# Side-chain replacements in a nanobody against a Fusarium PA14 domain protein

The target was a PA14 domain-containing protein from Fusarium, possibly just one domain of it. The site was a surface of strands and adjoining loops.

Target sequence: MSSAQGFITSTQPGRFTATFNIDDGVYVFSGNVNPPTQPFQSNFATLEYNSVESLGGFQQFNGIIGSGNEVSFTFSDGTAIKGPLDIPVNPASQVSGTGSWSLS

Starting nanobody: QVQLVETGGGLVQAGGSLRLSCATSGFIFKILNSGWYRQAPGKERELVASIFSSGGPLYADSVKGRFTISRDNAKNTISLEMNSLKPDDTAVYYCNIWIRGPGLTENWGQGTQVTVSS

This is the structural model for those sequences.
Amino acid sequence: MSSAQGFITSTQPGRFTATFNIDDGVYVFSGNVNPPTQPFQSNFATLEYNSVESLGGFQQFNGIIGSGNEVSFTFSDGTAIKGPLDIPVNPASQVSGTGSWSLS
Amino acid sequence: QVQLVETGGGLVQAGGSLRLSCATSGFIFKILNSGWYRQAPGKERELVASIFSSGGPLYADSVKGRFTISRDNAKNTISLEMNSLKPDDTAVYYCNIWIRGPGLTENWGQGTQVTVSS
Repeated sequence: MSSAQGFITSTQPGRFTATFNIDDGVYVFSGNVNPPTQPFQSNFATLEYNSVESLGGFQQFNGIIGSGNEVSFTFSDGTAIKGPLDIPVNPASQVSGTGSWSLS
Repeated sequence: QVQLVETGGGLVQAGGSLRLSCATSGFIFKILNSGWYRQAPGKERELVASIFSSGGPLYADSVKGRFTISRDNAKNTISLEMNSLKPDDTAVYYCNIWIRGPGLTENWGQGTQVTVSS
């Protein structure tokens, strides 16, 4: 299990991106959550992953936004994206969704 | 290596205004997630304001309506206009910028002291 540092941004309801640096590559996950949430941000996010090859294609995830002032997304392949929320989200929300990785 | 330089801090009376600026140096393709954080003695560092992509900026509740963050992508700088300052705004203010170069790096400034006297 490897880790990378980056950030999570949500500027419109129901959508977010998460951006991480691995070596010289920049990996971006673009996702949709249900139910839609208020805007959220984590400037100090961590990606946990098995290999860079798993950071590709369409993925499904479950998540929690706001609990313990954190955001956490867990992918079906064991990949995880998590970080502290820069501004609280109340009430906390359990979400699910889909998205895709891209190499930028 | 990229360096961030904050300017504009200082001593000001309550109700006054200051403008902080954070300039980047070195080779960069562009600045991404950017923001201002502050830390008062004995407290944890907290977000003041952030700005990135085409979405609106994000502000801590304690500064909404008084502070304005802006970004100049041509100069790769961010600024924080601080109005109606209160003693509770006293802190060291840091800029933090995620910078795209060959990869992606998180960068912090050295901090600038803002002191608001009553």

Numbering is sequential along each chain, without an antibody scheme. Initially, the binder's CDR loops gathered around target F7, Q41 and N43, while its framework reached target F44, D86 and I87. Every structure here, and every gain, loss or tie, was computed rather than measured.

## N to F at position 96

Binder N96, in CDR3, hydrogen-bonded to target N43. The replacement was predicted to be roughly neutral for affinity, so the starting design remained the incumbent, or best so far. F96 rested against target N43 and F44, perhaps offsetting the hydrogen bonds to N43 lost here and at binder Y37 and W98.

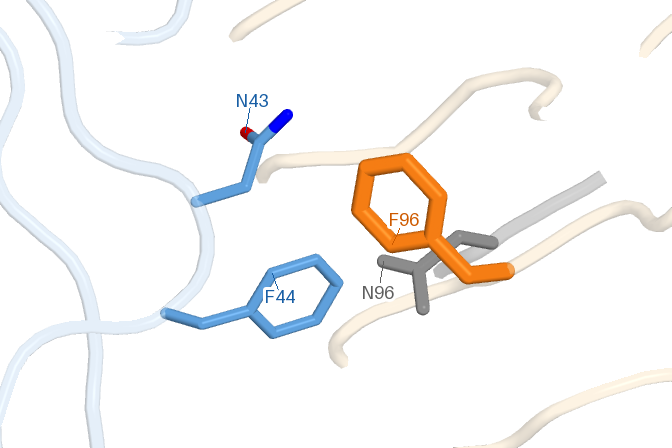
N to F at position 96 beside target N43 and F44, with the old side chain gray, the new one orange and target residues blue. Only one of the repeated predictions is pictured each time, with dashes for its possible hydrogen bonds; the text follows the consensus of the predictions, so the two can differ.

## Y to I at position 59

Binder Y59, in CDR2, only grazed target I87. By the model's reckoning, the variant was a stronger binder, and it became the incumbent. I59 was equally peripheral, so its own contacts did not explain the gain. Elsewhere, binder F52 shifted from target Q41 to F7, and binder L104 reached target V26.

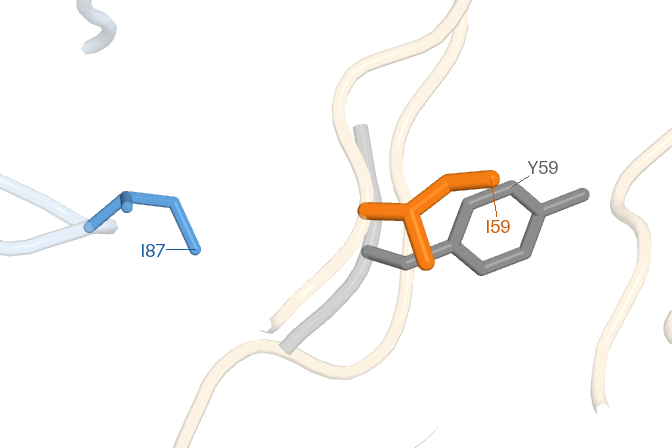
Y to I at position 59, near target I87.

## F to Y at position 52, N to D at position 96

Binder F52, in CDR2, lay against target F7, and binder N96 hydrogen-bonded to target N43. Predicted binding went down sharply. Both contacts survived and Y52 added target T9, but binder L32, Y37 and L104 lost packing. Burying a new hydroxyl or charge may have been costly.

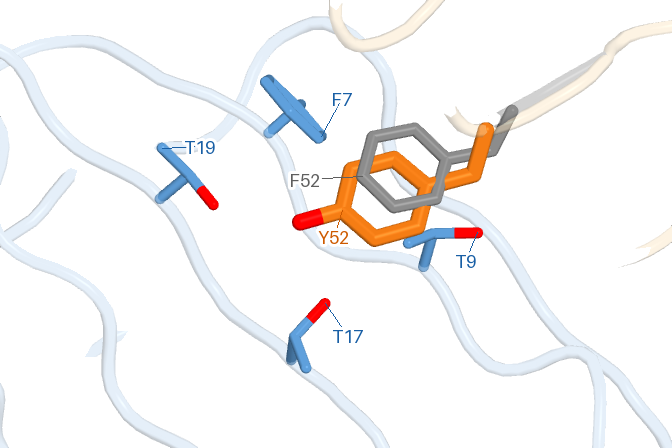
F to Y at position 52, with target F7, T9, T17 and T19.

## G to R at position 55, L to N at position 58

In CDR2, G55 skimmed target T11 and L58 sat against target Q41 and I87. The pair greatly weakened modelled binding. No reliable binding geometry emerged, so crowding by arginine and loss of leucine's nonpolar surface were only possible explanations.

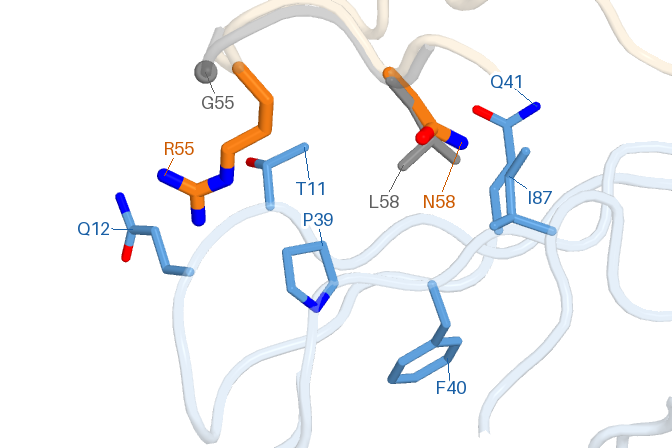
G to R at position 55 and L to N at position 58, overlaid on the earlier pose near target T11, Q41 and I87.

## G to R at position 103

Binder G103, in CDR3, lightly touched target N21 and V26. Relative to the incumbent, this design was expected to bind worse. R103 only brushed target D23 and D24, perhaps gaining too little from those acids to repay the loss of glycine's flexibility.

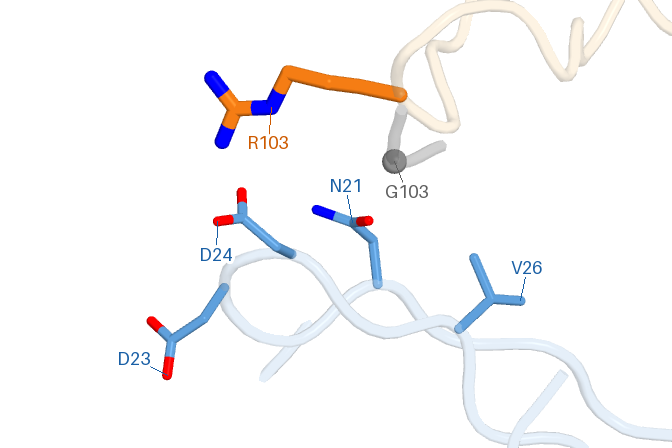
G to R at position 103, with target N21, D23, D24 and V26.

## N to E at position 33

Binder N33, in CDR1, contacted target F7 and hydrogen-bonded to target N43. The replacement reduced predicted affinity severely. The nanobody could not be placed with confidence; plausibly, a carboxylate was poorly suited to a spot beside an aromatic ring.

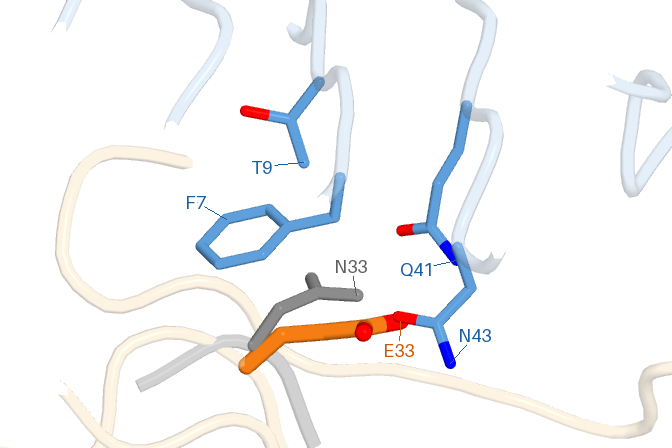
N to E at position 33, overlaid on the earlier pose near target F7, Q41 and N43.

## N to S at position 33

Serine next replaced the same asparagine, which bridged target F7 and N43. The model rated this variant a weaker binder than the incumbent. S33 still touched F7 but lost the hydrogen bond, probably for lack of reach, and binder L32 and F52 slipped off target F7.

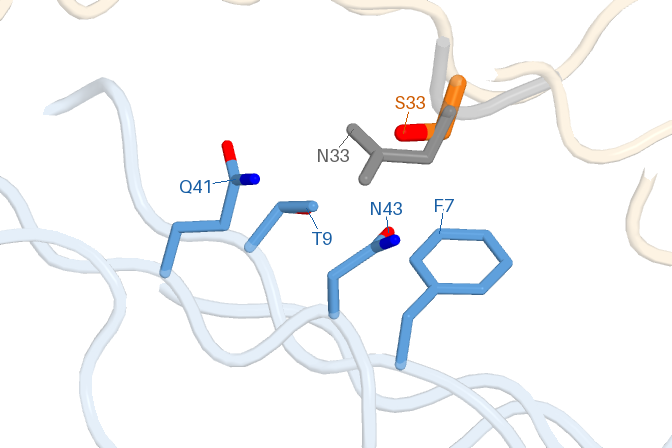
N to S at position 33, with target F7, Q41 and N43.

## R to L at position 100

Binder R100, in CDR3, lay along target V26 and hydrogen-bonded to the backbone of target S104. Computed binding went down a long way. L100 lost that bond and hardly reached V26, suggesting a need for length and a polar or positive tip.

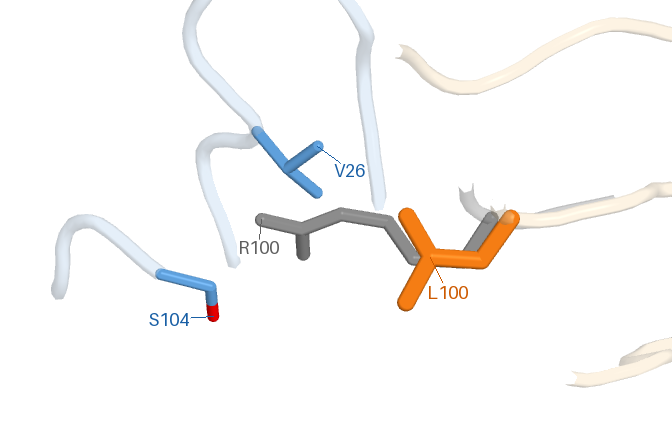
R to L at position 100, with target V26 and S104.

## L to T at position 58

Binder L58 leaned on target Q41 and I87. Threonine weakened predicted binding. It kept the I87 contact and even hydrogen-bonded to Q41, but that apparently did not compensate for a smaller nonpolar surface.

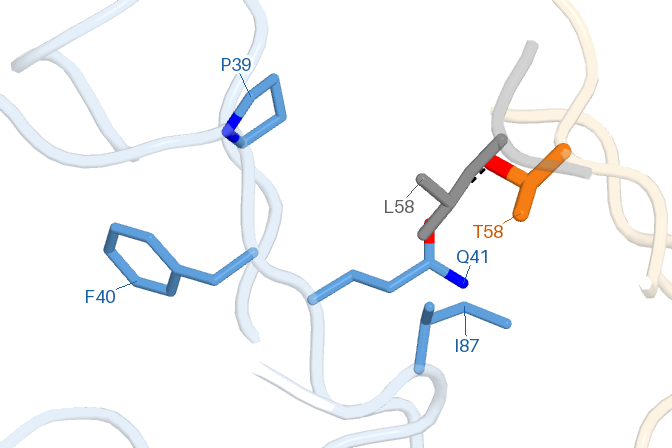
L to T at position 58, with target Q41 and I87.

## S to T at position 54, L to I at position 58

In CDR2, S54 grazed target T11, while L58 covered target Q41 and I87. Relative to the incumbent, the design was expected to bind far worse. Both new residues kept those partners, and although binder F52 left target F7, the contacts did not clearly explain so large a drop.

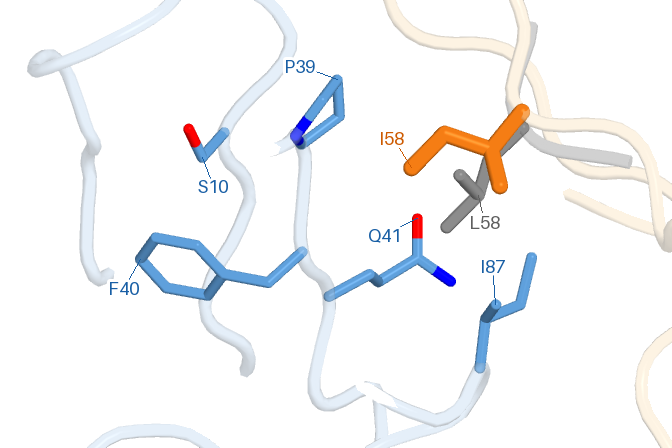
L to I at position 58, with target Q41 and I87.

## N to D at position 33, L to F at position 58

Binder N33 engaged target F7 and N43, and binder L58 met target Q41 and I87. These replacements cut predicted affinity steeply. No trustworthy complex resulted. The acid at position 33 recalled the earlier glutamate, though the bulky phenylalanine could also have been responsible.

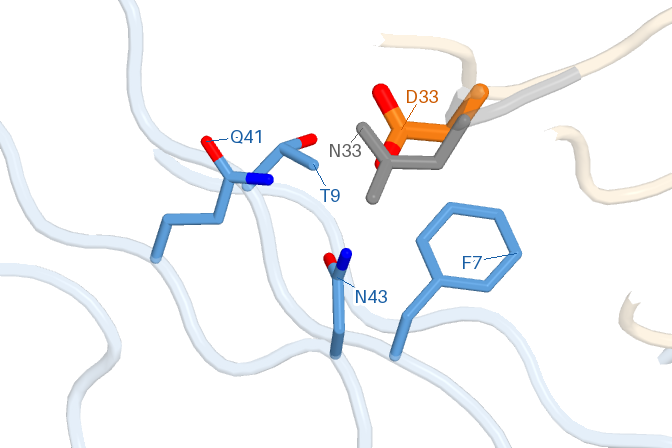
N to D at position 33, with target F7, Q41 and N43.

## S to A at position 50

Binder S50, in CDR2, hydrogen-bonded to target Q41. By the model's reckoning, the variant was a much weaker binder. Its placement became uncertain. Since alanine removes only the hydroxyl, that bond was probably an important anchor.

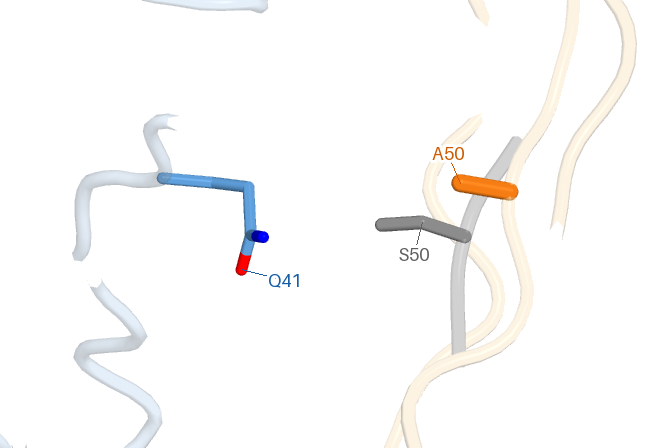
S to A at position 50, with target Q41.

## N to L at position 33, G to S at position 55

Binder N33 touched target F7 and hydrogen-bonded to target N43, while binder G55 scarcely met target T11. Predicted binding went up, and both replacements joined I59 in the incumbent. L33 nestled against target F7 and Q41, and S55 against target T11. Binder E106 traded packing on target F44 for a hydrogen bond to target N43. Fuller packing at the replaced positions may have helped, but neither replacement was tested alone.

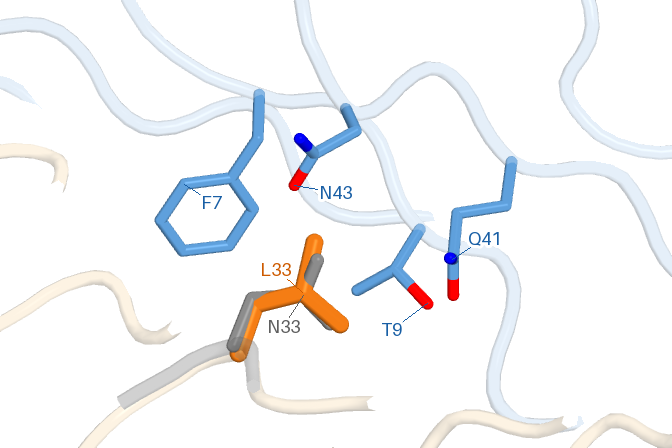
N to L at position 33, with target F7, Q41 and N43.

## L to Q at position 32, L to K at position 58

Binder L32, in CDR1, rested on target F7, and binder L58 on target Q41 and I87. The pair drastically weakened computed binding. The model found no dependable arrangement, possibly because polar side chains now faced hydrophobic patches.

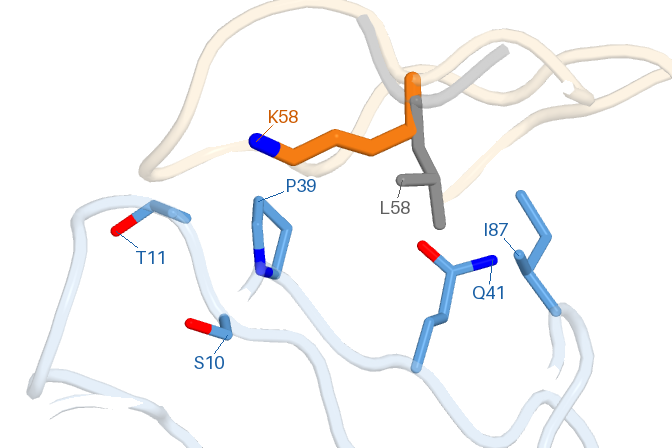
L to K at position 58, overlaid on the earlier pose near target Q41 and I87.

## T to S at position 105

Binder T105, in CDR3, had no consistent target contact. The design was expected to bind about as well as the incumbent, which was kept. S105 also lacked a steady partner, so the missing methyl group probably mattered little.

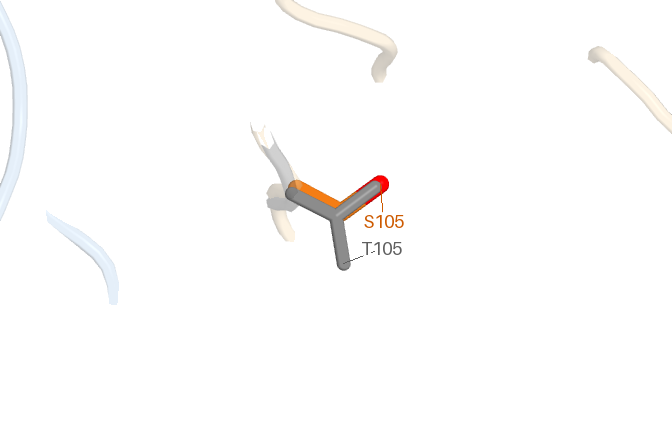
T to S at position 105, with no target residue close enough to draw.

## G to Q at position 103, L to H at position 104

Binder G103 skimmed target N21 and V26. Its neighbor L104 sat among target F7, T19, F20 and N21, with a backbone hydrogen bond to N21. The replacements lowered predicted affinity greatly. The complex was too uncertain to interpret, though losing a well-packed leucine was a plausible cause, and replacing G103 had already hurt once.

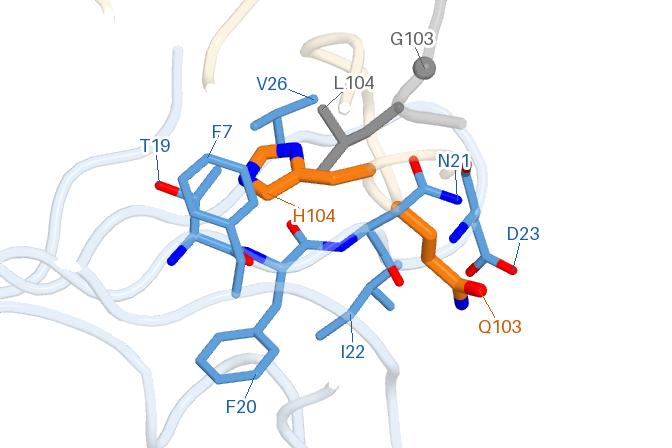
G to Q at position 103 and L to H at position 104, overlaid on the earlier pose near target F7, N21 and V26.

## R to K at position 100, E to Q at position 106

In CDR3, R100 contacted target V26 and hydrogen-bonded to target S104, while E106 hydrogen-bonded to target N43. The model judged this variant a stronger binder, making it the incumbent. K100 lay against target V26 and S104. Q106 bonded to the backbone of target N43 and, along with binder W108, gained packing against target F44. Lysine preserved the positive charge that leucine had lacked, and a neutral amide may have suited F44 better than an acid, but the credit could not be divided.

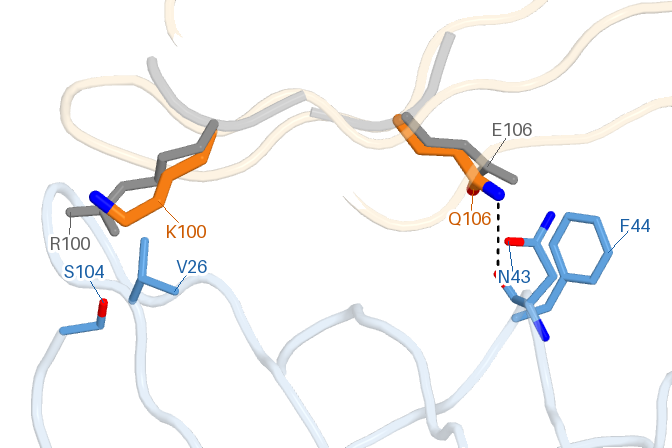
R to K at position 100 and E to Q at position 106, with target V26, N43, F44 and S104.

## P to R at position 102

Binder P102, in CDR3, brushed target D24, G25 and V26. Predicted binding essentially stayed put, and proline was retained. R102 only grazed target D24, while binder K100 exchanged packing on target V26 for a hydrogen bond to target S104, perhaps an even trade.

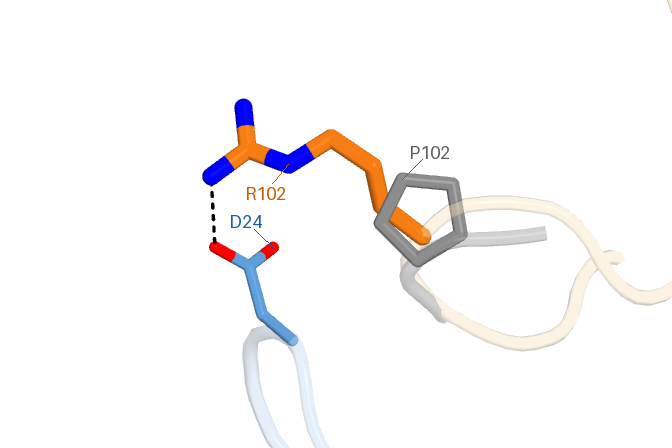
P to R at position 102, with target D24.

## What this target wants from a binder

The best design carried L33, S55, I59, K100 and Q106. It was predicted to bind far better than the start, with a confidently modelled interface.

Its sequence: QVQLVETGGGLVQAGGSLRLSCATSGFIFKILLSGWYRQAPGKERELVASIFSSSGPLIADSVKGRFTISRDNAKNTISLEMNSLKPDDTAVYYCNIWIKGPGLTQNWGQGTQVTVSS

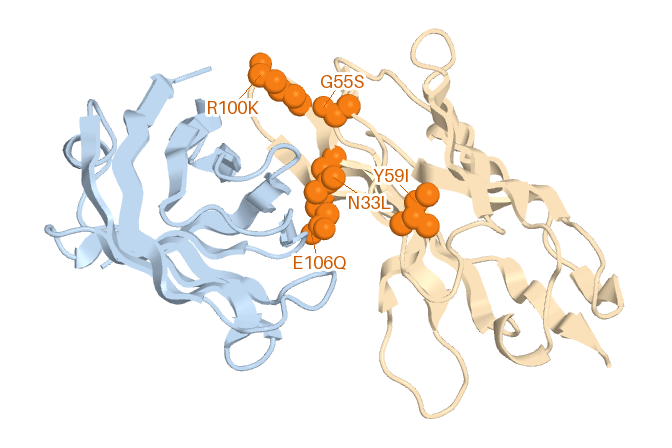
The whole final complex, with the target pale blue, the binder pale orange and side chains that differ from the start as orange spheres.

The predictions favored nonpolar cover around target F7, supplied by binder L32, L33, F52, W98 and L104. Against target Q41 and I87 they favored leucine at binder position 58: every design replacing it fared worse, although only threonine was tested alone. Isoleucine was preferred to tyrosine at neighboring position 59, for no obvious reason.

The favored polar contacts were the binder's S50 hydroxyl on target Q41, and hydrogen bonds from binder Y37, N96, W98 and Q106 to target N43, though position 96 tolerated phenylalanine. A long, positive side chain suited binder position 100, near target V26 and S104.

The predictions argued against an acid or serine at binder position 33, removing the hydroxyl at 50, leucine at 100 and a large residue in place of G103. Paired replacements that put polar residues at binder positions 32 or 104 were also disfavored.